A tryptophan in a loop, flanked by glutamates, is the most distinctive residue of this site on a SUKH-3 domain containing protein from Streptomyces. The binder is a helical minibinder of 64 residues.

Target: MTTQETHRWSENTERALRAAGWFPGRQVETAHWEAALEERGGFEIHRAARVFLQEFGGLQVERAPAMSALGRTPFVLDPLAAEWEEEIFDVLGEQAGVPLYPVGATDRGGIYLGLSPKGAMYSGLDYVQLVAETPDAALERLVEVERRNS

Starting binder: MTWEELAREVRAKLATGNVTYFDYDFLRFQIKAMLHKIAYSGNPNKEAIAELRELKKRLFEASR

Modelled complex:
């Protein structure tokens, strides 16, 4: 009989999150991000984004090793990456059909991450792509390996 | 570089009628850096912020 455990993530993804500073029960203050983004872009936070940032905000997460020696750049769960990017998020939200709140960036700040009110994560700059329907699944996809982008 | 000099450069680019997305992307980062500097100053110039935000929006729209 195996011990039954419910895993939010693969072993590799959980390890990457822990290496970045995540731990079960992590909770950080979000008020300074909310105030900054309201002032610097007019972003209005929703509950899914606040809950996400309370647990994961501020982390810089290494991605899975690439097949090449070049590796992959980390992604950051810092919503301030989107300061002054209201026009980009307006378009990404229109494409996604839902409002998006900034929760971070990939590619050294070149690709934004946004959460819908229902917790779906999207990425994009000029074209939106769904990362996953839940934040946990999205984090795993960001850590493990980016798949097709066509 | 001052914010007025950056605004002038952006207006010159808009006046060309030839704004690519790469032009927008390049100037966007410069505008964001300036906005950050102004916003985190002890006495932020709200007129400068409003103008730079508007110019960034115009660059974006022109690049689409």
């Amino acid at each position: 009989m195996t011990t039954q455990e419910t895993h939010r993530w693969s072993e590799n993804t959980e390890r990457a999150l822990r290496a970045a500073g995540w731990f079960p029960g992590r909770q950080v203050e979000t008020a300074h991000w909310e105030a900054a983004l309201e002032e610097r872009g007019g972003f209005e936070i929703h509950r899914a984004a606040r809950v996400f940032l309370q647990e994961f905000g501020g982390l810089q997460v290494e991605r899975a090793p690439a097949m090449s020696a070049l590796g992959r750049t980390p992604f950051v769960l810092d919503p301030l990456a989107a300061e002054w990017e209201e026009e980009i998020f307006d378009v990404l939200g229109e494409q996604a059909g839902v409002p998006l709140y900034p929760v971070g960036a990939t590619d050294r700040g070149g690709i934004y991450l946004g959460l819908s009110p229902k917790g779906a994560m999207y990425s994009g700059l000029d074209y939106v792509q769904l990362v996953a329907e839940t934040p946990d699944a999205a984090l795993e996809r960001l850590v493990e390996v980016e798949r097709r982008n066509s | 570089m001052t914010w007025e000099e950056l605004a002038r450069e952006v207006r010159a680019k808009l006046a060309t009628g030839n704004v690519t997305y790469f032009d927008y992307d390049f100037l966007r980062f410069q505008i964001k850096a300036m906005l950050h500097k102004i916003a985190y100053s002890g006495n932020p110039n709200k007129e400068a912020i409003a103008e730079l935000r508007e110019l960034k929006k115009r660059l974006f729209e022109a690049s689409r």

All structures and binding outcomes here are computational estimates, and none has been measured.

At the start, binder L35, I49, R53 and K56 surround that tryptophan, target W84, while binder arginines and lysines pair with target E85, E86 and E87. Each variant makes one substitution in the parent sequence, meaning the best binder so far.

## Variant 1: Y21W

Is Y21W likely to be harmful to binding?

Prediction: No, it is likely beneficial. In binder helix 2, the tyrosine only grazes target L125 and D126, whereas tryptophan packs against target I88 and D126. The larger ring probably covers surface that tyrosine cannot reach. Y21W joins the parent sequence.

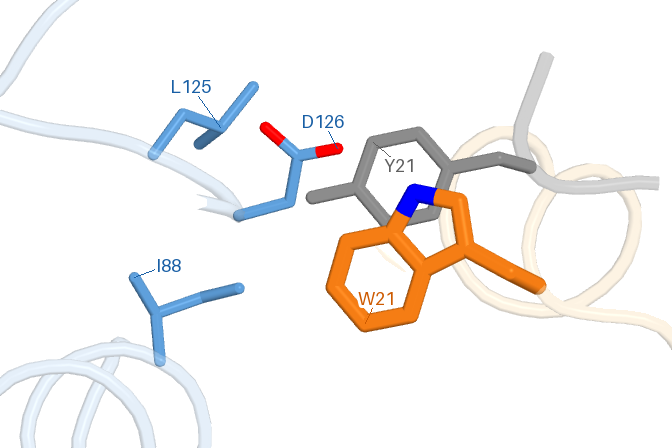
Y21W near target I88, L125 and D126, with the old side chain gray, the new one orange and target residues blue. The close-ups each come from a single predicted structure, whose polar contacts are dashed; the discussion ignores those that don't recur across predictions.

## Variant 2: R28N

Is the effect of R28N on affinity positive, negative or null?

Prediction: Strongly negative. The helix 2 arginine lies against target E85 and I88 and forms a salt bridge with E85. Asparagine, short and neutral, hardly reaches E85. A new hydrogen bond from binder H36 to target E83 apparently cannot compensate.

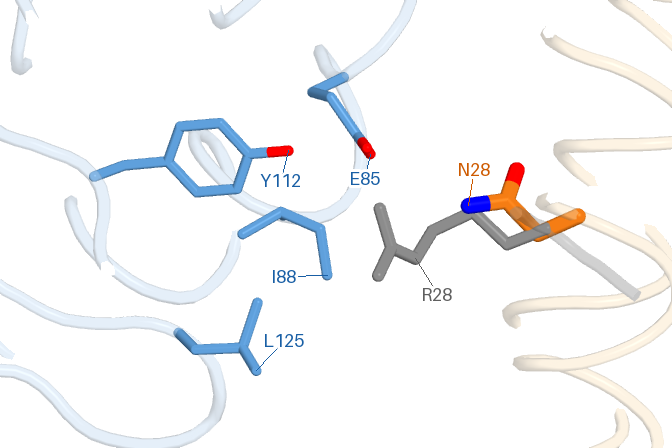
R28N with target E85, I88, Y112 and L125.

## Variant 3: Y40D

How does Y40D affect the thermodynamic favourability of binding?

Prediction: It goes up. At the end of helix 2, tyrosine hydrogen-bonds to target R40 and E83. Aspartate instead forms a salt bridge with that arginine, plausibly a stronger pairing. Binder Y24, R28 and H36 also gain hydrogen bonds, while K32 loses one. The parent sequence becomes Y21W+Y40D.

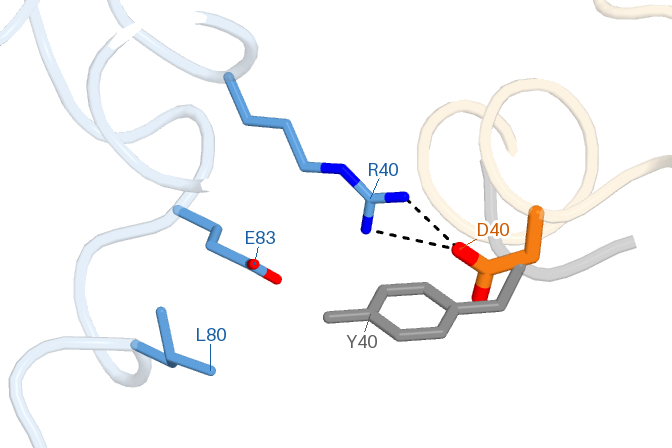
Y40D with target R40, L80 and E83.

## Variant 4: A39S

Does A39S give a better, worse or equivalent binder?

Prediction: Equivalent. The helix 2 alanine rests on target W84, while serine only brushes W84 and target R40. This small contact seems dispensable. As with any tie, the parent sequence stays unchanged.

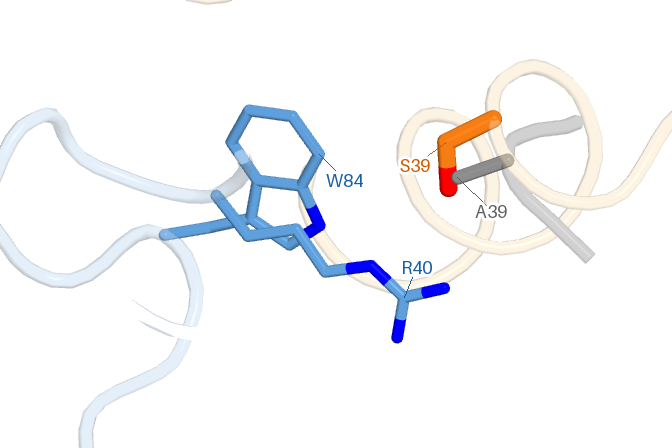
A39S with target R40 and W84.

## Variant 5: L35Y

Is L35Y an improvement over the parent sequence?

Prediction: No, it is a step backward. Both side chains pack against target W84 from helix 2, but with tyrosine, binder H36 loses its contacts with target R40 and E83. The bulky ring may unsettle the fit, despite new salt bridges elsewhere.

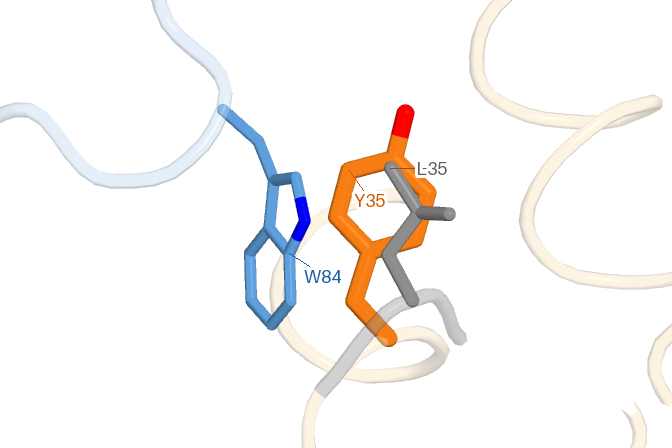
L35Y with target W84.

## Variant 6: A39K

Does A39K reduce affinity for the target?

Prediction: Yes, it does. Lysine keeps alanine's contact with target W84 and adds a salt bridge to target E39, so the contacts do not explain the decline. Placing a long, positive side chain near target R40 may carry a cost.

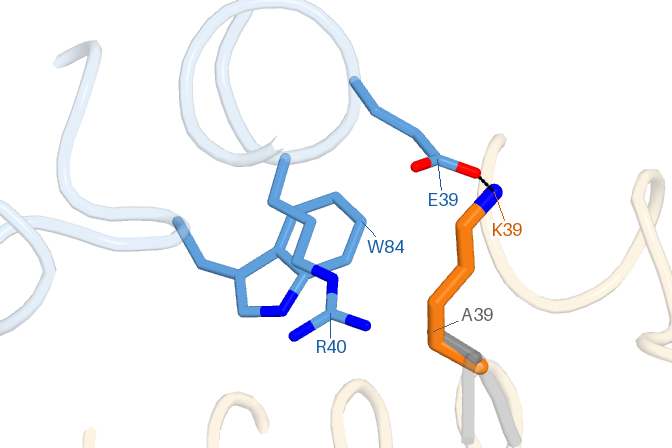
A39K with target E39, R40 and W84.

## Variant 7: H36S

Is H36S likely to harm binding?

Prediction: No, it is likely neutral. The helix 2 histidine hydrogen-bonds to target R40 and lies against target E83 and W84. Serine trades all this for a hydrogen bond to W84, which suggests that the ring is not essential.

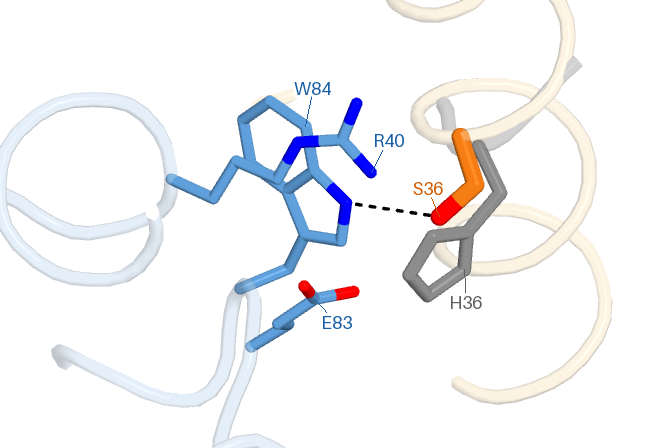
H36S with target R40, E83 and W84.

## Variant 8: R64H

Is the effect of R64H on affinity positive, negative or null?

Prediction: Null. The binder's terminal arginine rests on target V91, while histidine merely skims target D126. A residue at the chain's end is often mobile, so its contact may be worth little.

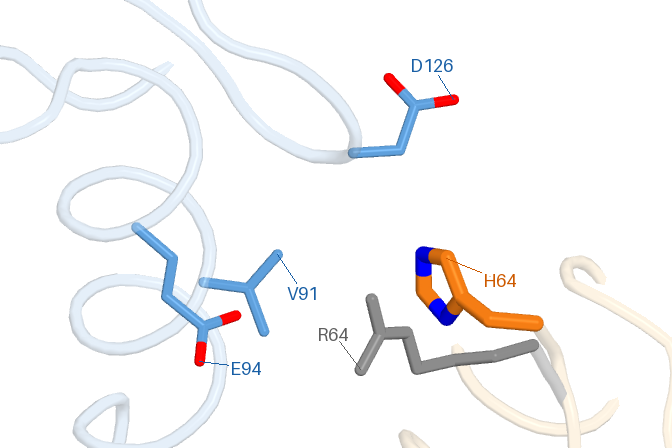
R64H with target V91, E94 and D126.

## Variant 9: L35V

What does L35V do to the favourability of binding?

Prediction: It goes down sharply. Valine still touches target W84, but binder A39 no longer does, and other contacts rearrange. Shorter than leucine and branched next to the backbone, valine probably fills the space less well and is less suited to a helix.

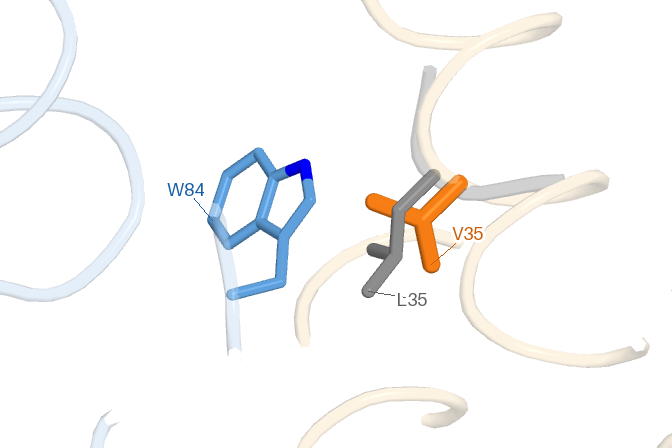
L35V with target W84.

## Variant 10: F60P

Does F60P make the binder better, worse or equivalent?

Prediction: Equivalent. Late in helix 3, phenylalanine packs against target E87 and V91, and proline keeps only E87. Proline usually disrupts helices, but may be tolerated this close to the end of the chain.

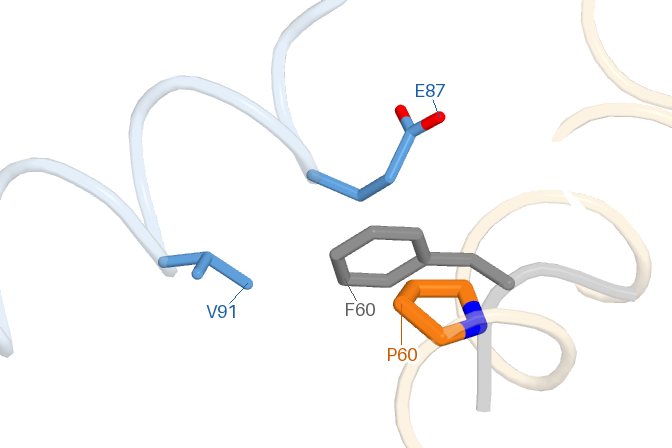
F60P with target E87 and V91.

## Variant 11: H36D

Does H36D improve on the parent sequence?

Prediction: No, it is on par. Aspartate turns histidine's hydrogen bond with target R40 into a salt bridge and hydrogen-bonds to target W84. It also sits near the negative target E83, so attraction and repulsion may cancel.

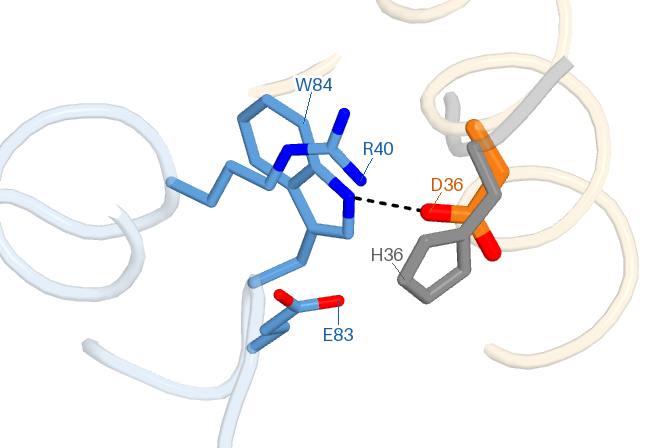
H36D with target R40, E83 and W84.

## Variant 12: K57N

Does K57N lower affinity?

Prediction: No, it leaves it about as it is. At this helix 3 position, lysine and asparagine each make only glancing contact with target E87, so removing the charge appears to cost little.

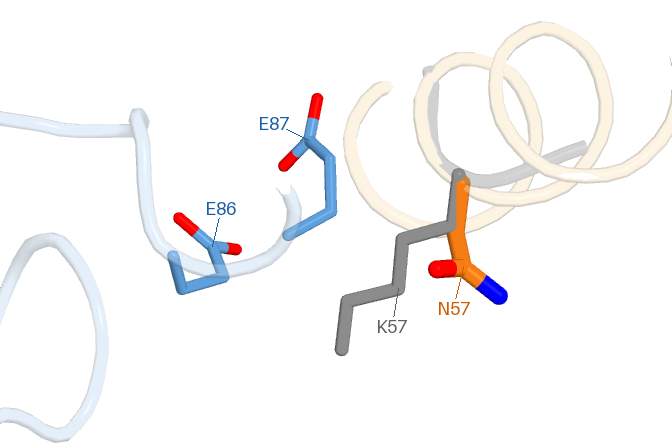
K57N with target E86 and E87.

## Variant 13: Y24K

Is Y24K likely to be harmful to binding?

Prediction: No, it is likely neutral. The helix 2 tyrosine hydrogen-bonds to target E87, while lysine finds no lasting partner and binder W21 loses packing. Binder R28 gains a salt bridge with E87, which may offset these losses.

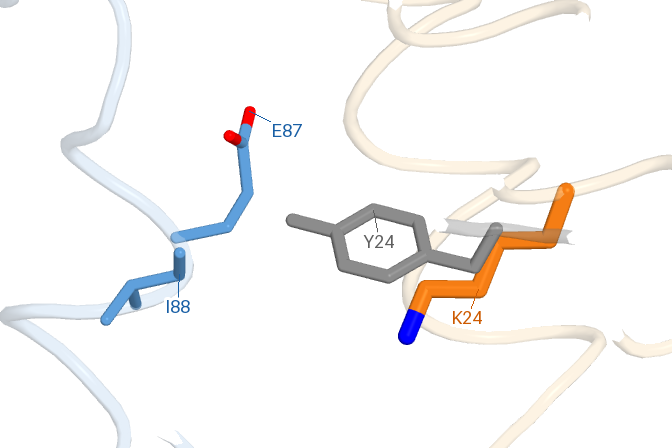
Y24K with target E87 and I88.

## Variant 14: L35M

Is the effect of L35M on affinity positive, negative or null?

Prediction: Null. Methionine packs against target W84, as leucine does. Taken with the tyrosine and valine results, this suggests that the position suits a nonpolar, nonaromatic side chain with at least leucine's reach.

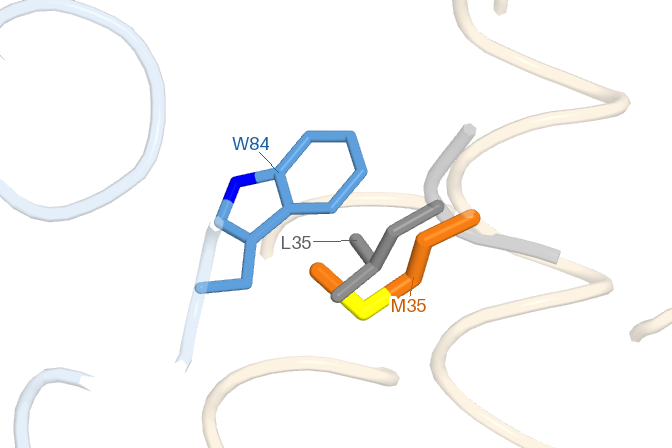
L35M with target W84.

## Variant 15: H36Y

How does H36Y affect the favourability of binding?

Prediction: It is essentially unaffected. Tyrosine packs against target R40, E83 and W84, and hydrogen-bonds to E83 where histidine bonds to R40. With serine and aspartate also tolerated, this position seems permissive.

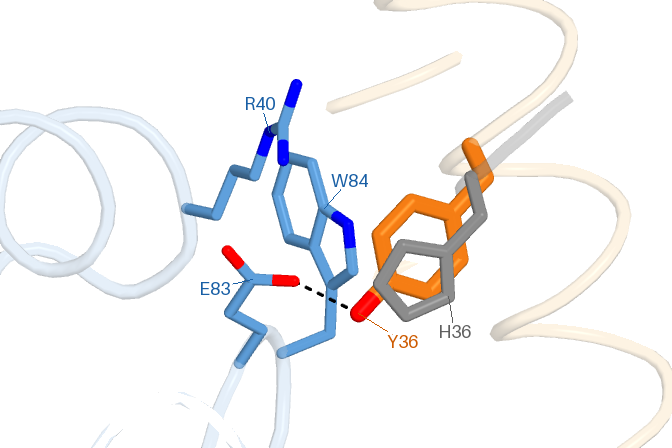
H36Y with target R40, E83 and W84.

## Variant 16: K56N

Does K56N give a better, worse or equivalent binder?

Prediction: A much worse binder. From helix 3, lysine lies along target W84 and E87, hydrogen-bonds to the W84 backbone and forms salt bridges with target E86 and E87. Asparagine scarcely reaches W84 or E87, and binder I49 also loses contact with W84. Both length and charge probably matter.

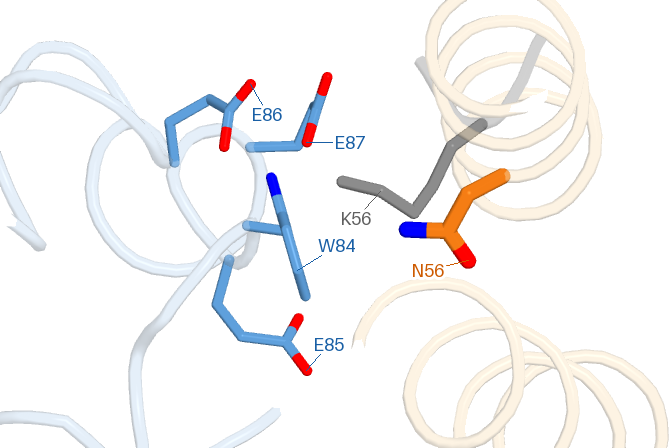
K56N with target W84, E85, E86 and E87.

## Variant 17: K57I

Is K57I an improvement over the parent sequence?

Prediction: No, it is on par. Isoleucine packs against target E87, which lysine only grazes, while binder H36 and A39 each lose a contact. As with asparagine, the result suggests that this position contributes little.

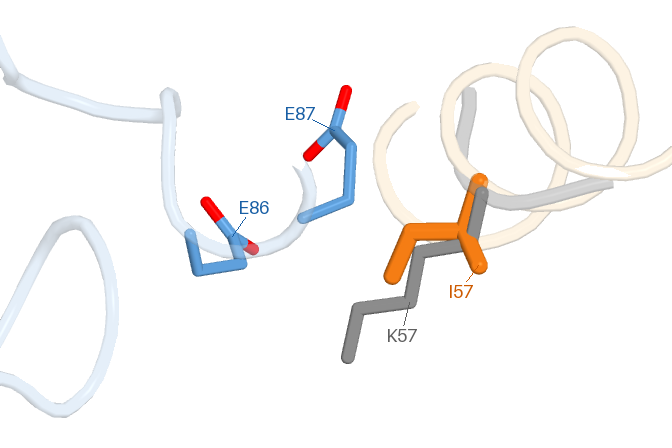
K57I with target E86 and E87.

## Variant 18: K32Y

Does K32Y reduce affinity for the target?

Prediction: Yes, greatly. The helix 2 lysine lies against target E85 and forms a salt bridge with it. Tyrosine packs against target W84 and E85 but has no charge. Although binder K56 switches from target E86 to E85, that apparently cannot replace the lost pairing.

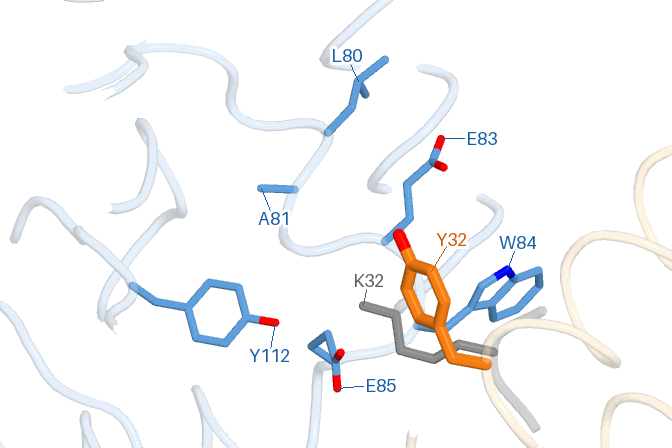
K32Y with target L80, A81, E83, W84, E85 and Y112.

## Variant 19: F60H

Is F60H likely to harm binding?

Prediction: No, it is likely beneficial. Histidine keeps phenylalanine's packing against target E87 and V91, reaches target I88 and hydrogen-bonds to the E87 backbone. Binder R64 also gains a salt bridge with target E94. A ring that can both pack and donate a hydrogen bond seems to suit this partly polar surface. F60H joins the parent sequence.

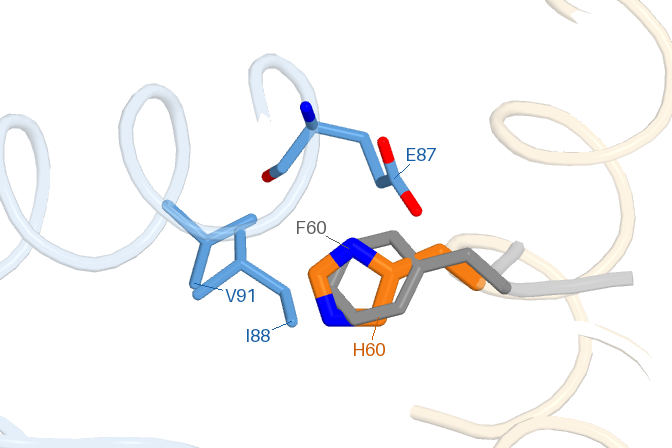
F60H with target E87, I88 and V91.

## What the predictions favor

The best design is Y21W+Y40D+F60H. It is predicted to bind far better than the starting binder, and its interface is modelled with confidence.

Final binder: MTWEELAREVRAKLATGNVTWFDYDFLRFQIKAMLHKIADSGNPNKEAIAELRELKKRLHEASR

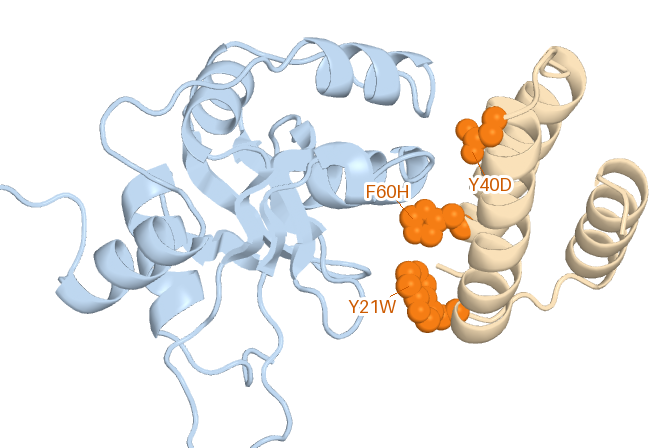
The final complex, with the target pale blue, the binder pale orange and side chains that differ from the start as orange spheres.

The predictions favor long, positive side chains facing the target's acidic stretch: binder R28 and K32 against E85, and binder K56 against E86 and E87. Beside target W84, they favor leucine or methionine at binder position 35 and a small residue at 39. Binder I49 and R53 also contact W84, though neither is varied here.

Around this core, the modelled gains come from binder W21 near target L125 and D126, binder D40 paired with target R40, and binder H60 against target E87, I88 and V91. Binder positions 24, 36, 57 and 64 tolerate the substitutions tried.

The changes predicted to weaken binding, and so to be avoided, are neutral replacements at binder positions 28, 32 and 56, valine or tyrosine at 35, and lysine at 39.